The starting design was an antibody Fv modelled against a PDZ domain-containing protein from Bacillales.

Target sequence: NAVIAAYQKAGKQVKYSFNGIFASSVVSDMPAKGKIEVGDKIISADGKTYESAEKLIDYISSKKAGEKVTFHIERDTKEKTVVIVLKSFPDDPKRAGIGVALYTDRNVKV

Starting design: VH: EVKLVESGGGLVKPGGSLKLSCTASGITSSSPLLSWVRQIPEKRLEWVASILYNGRTFYPDSVKGRFTISRDNVRNILYLQMSSLRSEDTALYYCARLGNPDYWGQGTLVTVSS VL: DIVMTQAAFSNPVTLGTSASISCRSTKSINHYYYFSLPYWYLQKPGQSPQLLIYQNRYLASGVPDRFSSSGSGTDFTLRISRVEAEDVGVYYCAQEYELKFTFGGGTKLEIK

Computed backbone of the complex, before any changes:
């Protein structure tokens, strides 16, 4: 992020507003299909909150195909609980996941 | 049946403002994302704004700060408020749902000219 | 930012033969954790765009199976077997990242 880099070079503190972790796409032949939708906010996984999509992805990636993850999500201002069983990725069978792209939404405060 | 109908296009001078509307019949309250996509005739498509049902908005840098997308979930109307308009904003503006299945309106023409 | 690059024109094709349309992105798109696979749209003359293939794999509703897609990483191809007159138009690839969209410049399919 060019703004962040410029601030760090100038010795300035960079502040963020953390808005959440969100689903940006769902893979049709993976287990999140029908349980997570684009735009869902991921509140927690297995009872823990995460500070970034990367940390949440690290957690999900640590699990194997056949294991479960229980997600608390927000959709259309309502909270929901979904249980998803991990599956090997069709294009990379060595890895398992749920088939959702996640991103961290945050704004840089100056 | 899903039907998207845009309105509000027209001729405006540089620096001016214009508000586009899109009536979205047949779209359920659980439809997560509605978008505006523009097209200069015989040129590329360009996404310009999206909004989730919960009001969260997304923009490319090219329009950020100048365009505001909003939606009325009761009336199923999508809006695009455009300000500080430039000649490069001249385009046919589509109201769209970009997922599968996709839905597009027929577009409303915005011309920004001195 | 991701840029999707397409040639402006395909080689003209004879009805009933195959056509291929290429799309290249500046970033790899097949990471299930951060990026989605590309979408393909057709805009027929005088019409709004319509989705053909999503996630570079799945046919959209009502799209005939003579349309298919392949590729990974940064290089993707839309293939049309047995080209018909109704396939004339401009084909766009598109990428979604963090709920933001980028379209390629479009490739016009021409018939001899």
């Amino acid at each position: 992020n060019a703004v962040i880099a410029a601030y760090q070079k100038a010795g300035k503190q960079v502040k963020y507003s953390f808005n959440g972790i969100f689903a940006s796409s769902v893979v049709s032949d993976m287990p999140a299909k029908g349980k997570i939708e684009v735009g869902d906010k991921i509140i927690s996984a297995d009872g823990k909150t995460y500070e970034s999509a990367e940390k949440l992805i690290d957690y999900i990636s640590s699990k194997k195909a056949g294991e479960k993850v229980t997600f608390h999500i927000e959709r259309d201002t309502k909270e929901k609980t979904v249980v998803i069983v991990l599956k090997s990725f069709p294009d990379d069978p060595k890895r398992a996941g749920i088939g959702v792209a996640l991103y961290t939404d945050r704004n840089v405060k100056v | 049946e899903v039907k998207l109908v845009e309105s509000g296009g027209g001729l405006v001078k540089p620096g001016g403002s214009l508000k586009l509307s899109c009536t979205a019949s047949g779209i359920t309250s659980s439809s997560p994302l509605l978008s505006w996509v523009r097209q200069i005739p015989e040129k590329r498509l360009e996404w310009v704004a999206s909004i989730l049902y919960n009001g969260r908005t997304f923009y490319p840098d090219s329009v950020k700060g100048r365009f505001t997308i909003s939606r009325d979930n009761v009336r199923n109307i999508l809006y695009l408020q455009m300000s500080s308009l430039r000649s490069e904003d001249t385009a046919l503006y589509y109201c769209a749902r970009l997922g599968n299945p996709d839905y597009w309106g027929q577009g409303t023409l915005v011309t920004v000219s001195s | 930012d991701i840029v999707m690059t397409q040639a402006a024109f395909s080689n003209p094709v004879t009805l009933g033969t195959s056509a291929s349309i290429s799309c290249r992105s500046t970033k790899s798109i097949n990471h299930y954790y951060y990026f989605s696979l590309p979408y393909w749209y057709l805009q027929k003359p005088g019409q709004s765009p319509q989705l053909l293939i999503y996630q570079n794999r799945y046919l959209a509703s009502g799209v005939p199976d003579r349309f298919s897609s392949s590729g990974s990483g940064t290089d993707f191809t839309l293939r049309i077997s047995r080209v018909e007159a109704e396939d004339v138009g401009v084909y766009y690839c598109a990428q979604e990242y963090e709920l933001k969209f980028t379209f390629g410049g479009g490739t016009k399919l021409e018939i001899k």

All structures and outcomes here are computed predictions, untested by experiment. Numbering is sequential along each chain; antibody residues are marked heavy or light, and all others belong to the target.

In CDR-L1, light Tyr32, Tyr33 and Tyr34 together covered target Val27, Ile57, Phe89 and Asp91. CDR-L2 hydrogen-bonded around Ser28, while CDR-L3 rested against Ser24, Val38 and Tyr103. In CDR-H2, heavy Leu52 met Gly39, heavy Tyr53 met Asp76, and heavy Arg56 paired with Asp105.

Round 1, heavy Y53R/light Y34G, was superior by the score and became the parent sequence. Where tyrosine had only leaned on Asp76, heavy Arg53 formed salt bridges with Glu37 and Asp76, plausibly a better match for this acidic patch. Light Gly34 gave up the ring's contact with Ile57.

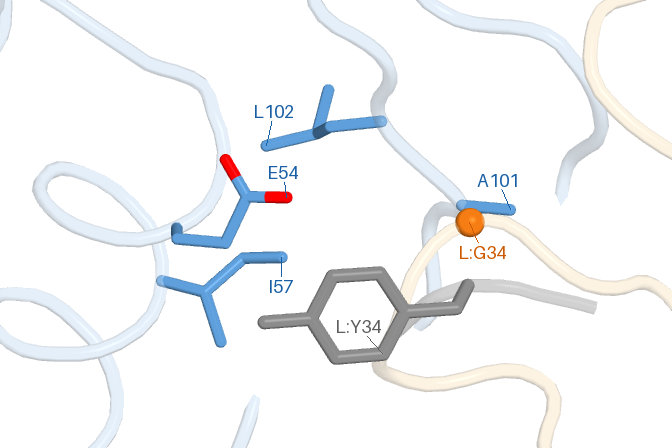
Light Y34G near Glu54, Ile57, Ala101 and Leu102, with the old side chain gray, the new orange and target residues blue. These views use one predicted model apiece and draw its polar contacts as dashes; the description keeps to bonds found in a majority of the models.

In round 2, the calculation favored light P38L/E98R, and both changes were kept. Light Arg98 in CDR-L3 lay against Tyr103, as glutamate had, and added a hydrogen bond to the Thr104 backbone. Light position 38 made no lasting contact in either form. The antibody shifted, and light Leu99 left Tyr103.

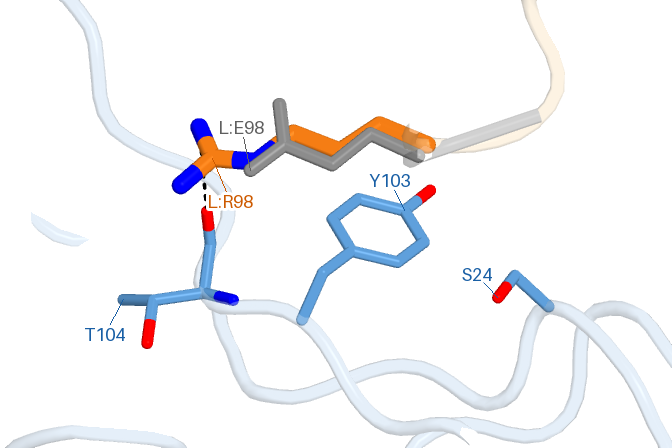
Light E98R with Ser24, Tyr103 and Thr104.

Heavy L52I/light G34Y, in round 3, was inferior by the score and was dropped. Heavy Leu52 had fitted against Val38 and Gly39, whereas the β-branched isoleucine only grazed Gly39. The restored light Tyr34 reached Phe89, yet this result and round 1 both suggest that flexible glycine suited the loop better.

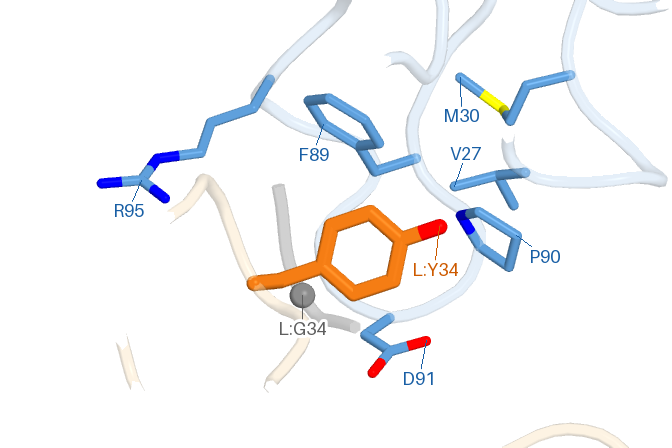
Light G34Y near Phe89, Pro90, Asp91 and Arg95.

Round 4 tried heavy L52N/light Y32S, which was strongly disfavored and discarded. Heavy Asn52 lost the leucine's fit against Val38 and Gly39. Light Tyr32 had contacted Ile57, Ala101 and Leu102 and hydrogen-bonded to the Leu102 backbone; serine scarcely reached the target. Losing nonpolar contact at either site could explain the decline.

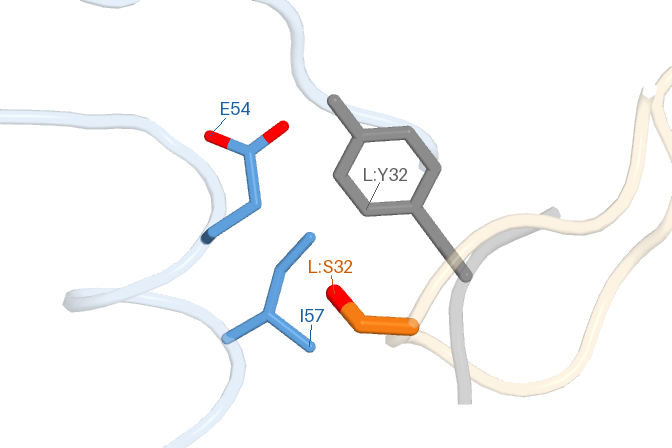
Light Y32S beside Glu54 and Ile57, with the old binder superposed on the new pose.

Round 5 combined heavy P101V with light H31E/Y58N/L99I, a set predicted to be helpful and carried forward. Light Ile99 kept Ser24 but lost Val38, light Asn58 gave up Val27 and Asp29, light Glu31 sat near the like-charged Asp91, and heavy Val101 made no stable contact. These do not explain the gain. It may have arisen elsewhere, as heavy Asn100 bonded to the Val26 backbone and light Tyr33 moved from Ile57 onto Gly97 and Gly99.

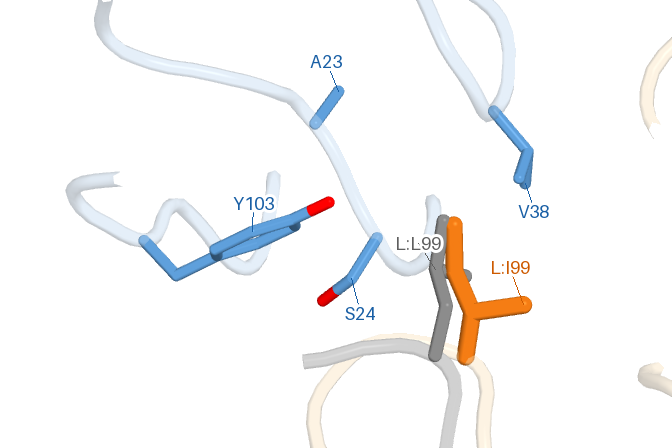
Light L99I with Ala23, Ser24, Val38 and Tyr103.

In round 6, heavy P32S/L52F with light Y39V/E96Y was far inferior by the score and was rejected. Heavy Phe52 preserved contact with Val38 and Gly39, but heavy Ser32 lost the proline's contact with Glu37. Both light positions had only skimmed the surface around Ser25. The pose moved and heavy Arg53 lost its bridge to Glu37, so disengagement from that acid may have mattered.

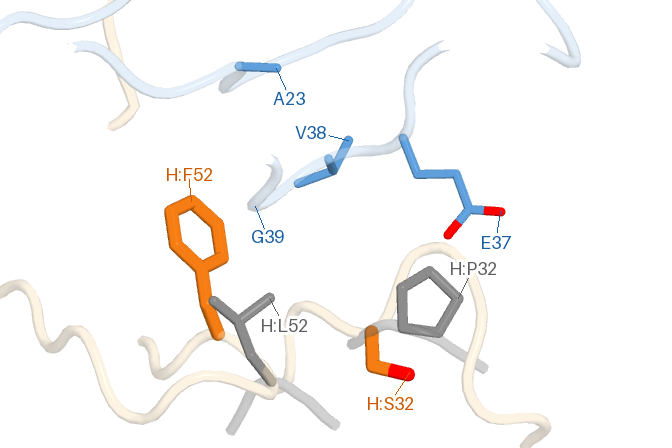
Heavy P32S/L52F with Ala23, Glu37, Val38 and Gly39.

Heavy N54K/R56I was predicted to be harmful in round 7, so the parent sequence stood. Heavy Lys54 gained a hydrogen bond to the Gly39 backbone, which apparently did not compensate for heavy Ile56, a nonpolar replacement unable to pair with Asp105.

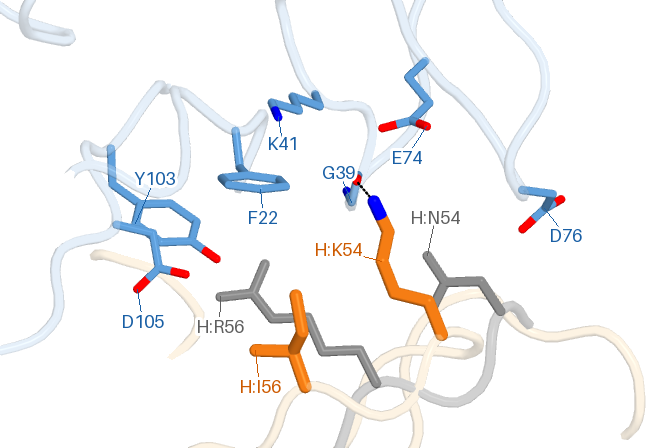
Heavy N54K/R56I near Phe22, Gly39, Asp76 and Asp105.

Round 8, heavy R56D/light L37A, gave much lower predicted affinity and was set aside. Heavy Asp56 lost the salt bridge and may have been repelled by Asp105. In CDR-L1, light Ala37 no longer reached Ser25 as leucine had. Either loss could have dominated.

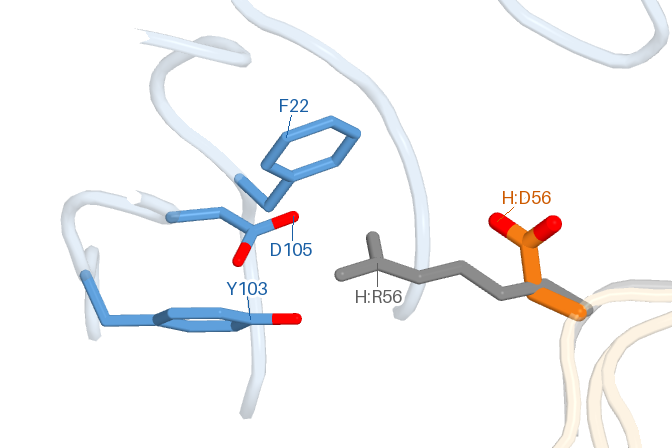
Heavy R56D with Phe22, Tyr103 and Asp105.

Round 9 brought heavy N100D/D102G with light Y32R/F101W, which was favored by the calculation and became the parent sequence. In CDR-H3, heavy Asp100 exchanged a bond to the Val26 backbone for a hydrogen bond to Ser28 and a salt bridge with Lys33. Light Tyr32 had rested on Ala101; in the shifted pose, arginine lay along Ile57, paired with Asp58 and made a backbone hydrogen bond to Arg95. Its long stem and charged tip seem suited to that partly nonpolar, partly acidic helix. The other two positions made no persistent contact.

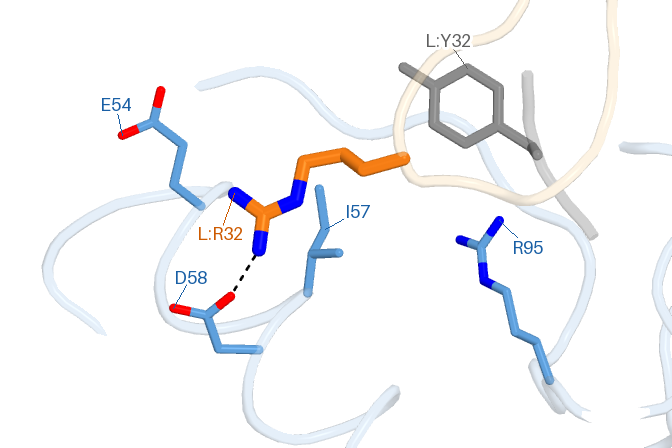
Light Y32R with Glu54, Ile57, Asp58 and Arg95, the old binder overlaid on the new pose.

With heavy L52R/light R32N, in round 10, predicted affinity was much lower, and neither change was kept. Light Asn32 retained the backbone bond to Arg95 but lost Ile57 and Asp58. Heavy Arg52 reached Phe22 and bonded to the Gly39 backbone, but it left Val38 and put a charge in a spot that probably prefers a nonpolar group.

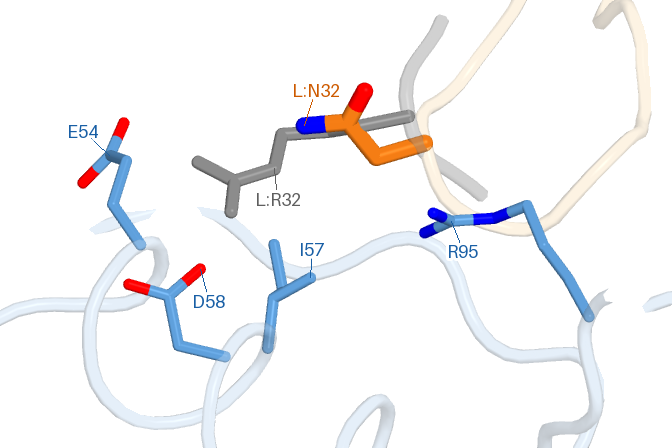
Light R32N with Glu54, Ile57, Asp58 and Arg95.

Light Y54S/R98N, in round 11, was predicted to be harmless but no improvement, leaving the parent sequence in place. Light Ser54, in the framework, lost most of the tyrosine's contact with Ser28. Light Asn98 still met Tyr103, suggesting that a positive charge was dispensable there.

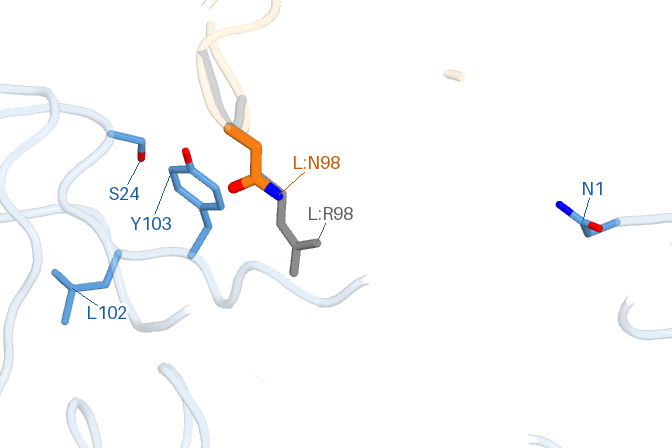
Light R98N near Ser24, Leu102 and Tyr103.

Round 12, heavy D100V/light R98Y, was about level by the score and was not adopted. Light Tyr98 stayed against Tyr103, which heavy Phe58 now also touched. Heavy Val100 forfeited the bonds to Ser28 and Lys33, so these were either worth little or offset by the new aromatic contacts.

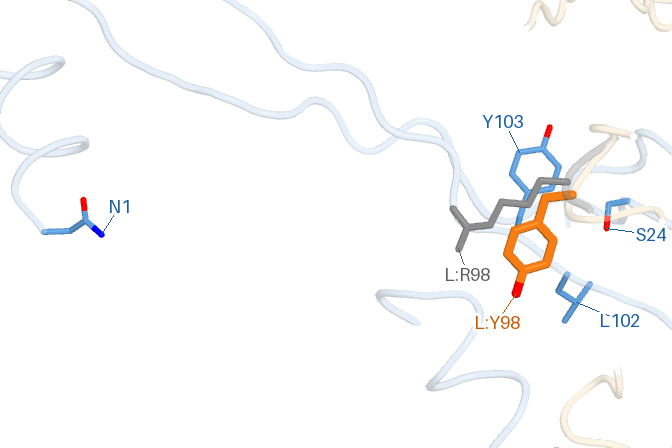
Light R98Y near Ser24, Leu102 and Tyr103.

In round 13, light R32S/Y33F/Y97I/I99N was disfavored and dropped. Light Ser32 lost the arginine's hold on the helix, and light Phe33 moved from Ile57 to Val27 and the Gly99 to Ala101 stretch. Light Asn99 bonded to the Ser24 backbone but left Tyr103, while light position 97 remained disengaged. Heavy Leu52 also came away from Val38 and Gly39. The losses apparently outweighed the additions.

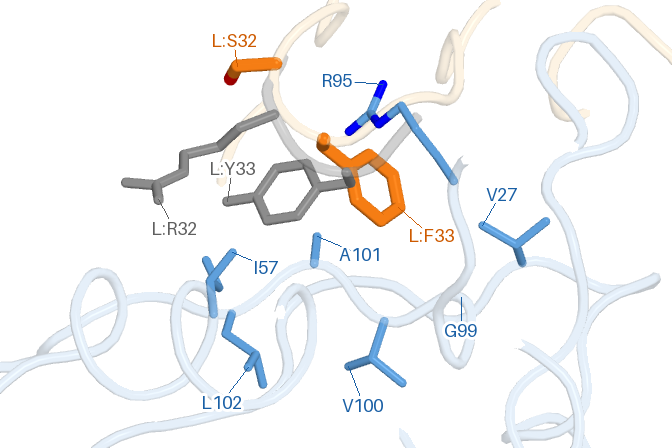
Light R32S/Y33F near Val27, Ile57, Arg95, Gly99, Val100 and Ala101.

Heavy T57A/light I99M was neutral by the calculation in round 14, and the parent sequence was retained. The longer light Met99 added Val38 to the contacts with Ser24 and Tyr103, but light Arg32 slipped off Ile57, perhaps an even trade. Heavy position 57 did not engage the target before or after.

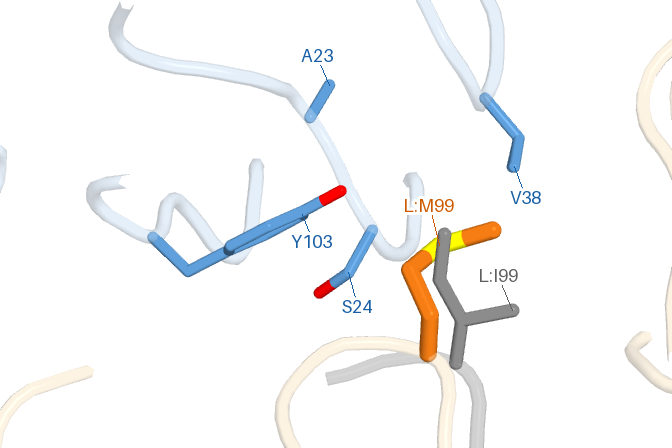
Light I99M with Ala23, Ser24, Val38 and Tyr103.

Round 15, heavy R56N/light I29L, gave higher predicted affinity and was adopted. Heavy Asn56 gave up the Asp105 salt bridge, and light position 29 remained without a stable contact. The benefit may have been indirect: heavy Phe58 met Tyr103, and light Asn30 and light Glu31 gained backbone hydrogen bonds to Arg95. Loss of the bridge alone therefore seems insufficient to explain rounds 7 and 8.

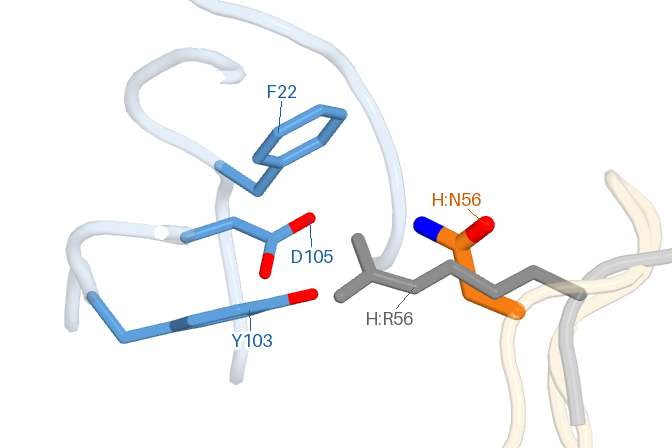
Heavy R56N with Phe22, Tyr103 and Asp105.

In round 16, light R32N/L37W was predicted to be very harmful and was rejected. Light Trp37 extended the leucine's Ser25 contact to Val27 and Ala101, but light Asn32 lost the arginine's bonds to Asp58 and the Glu54 backbone. The newly gained bonds to Arg95 also disappeared, suggesting that CDR-L1 had been unsettled.

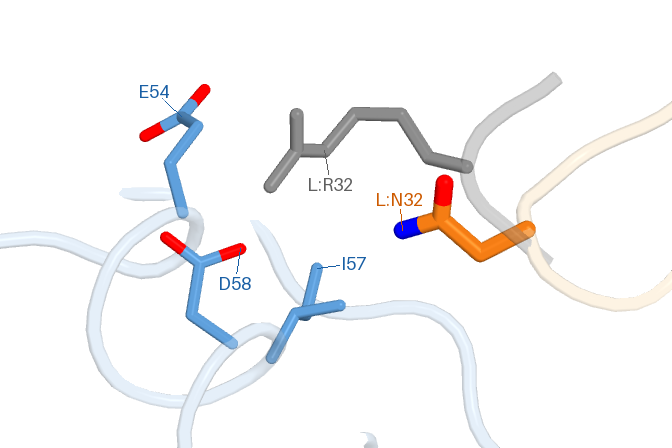
Light R32N with Glu54, Ile57 and Asp58.

The best design was that of round 15, far superior to the start by the score and with a confidently predicted interface. It carried heavy Y53R/R56N/N100D/P101V/D102G and light I29L/H31E/Y32R/Y34G/P38L/Y58N/E98R/L99I/F101W.

Final design: VH: EVKLVESGGGLVKPGGSLKLSCTASGITSSSPLLSWVRQIPEKRLEWVASILRNGNTFYPDSVKGRFTISRDNVRNILYLQMSSLRSEDTALYYCARLGDVGYWGQGTLVTVSS VL: DIVMTQAAFSNPVTLGTSASISCRSTKSLNERYGFSLLYWYLQKPGQSPQLLIYQNRNLASGVPDRFSSSGSGTDFTLRISRVEAEDVGVYYCAQEYRIKWTFGGGTKLEIK

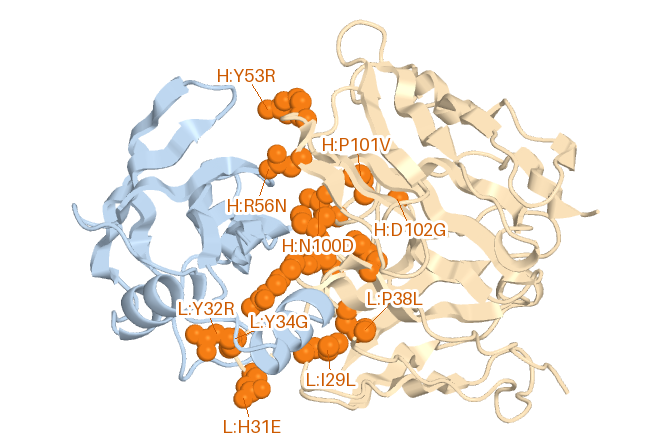
The final complex, with the target pale blue, the antibody pale orange and side chains that differ from the start as orange spheres.

Because no change was tested alone, the preferences at each position are inferences. The predictions favor arginines facing two acidic patches: heavy Arg53 at Glu37 and Asp76, and light Arg32 at Glu54 and Asp58. Aromatic rings cover the nonpolar surface, with light Tyr33 on Ile57 and Ala101, light Phe35 on Val27, Phe89 and Gly99 to Ala101, and glycine between them in the loop. Light Gln55 adds hydrogen bonds to the target backbone, and light Arg57 pairs with Asp29 and Asp91, although these two and light Phe35 were never varied.

The predictions also favor leucine at heavy 52, against Gly39, and at light 37, against Ser25. They tolerate isoleucine or methionine at light 99, varied side chains at light 98, and valine for aspartate at heavy 100. At heavy 56, neutral, polar asparagine appears preferable to isoleucine or aspartate. Most consistently, they argue against replacing heavy Leu52 or putting a short polar residue at light 32, since every round that did either was disfavored.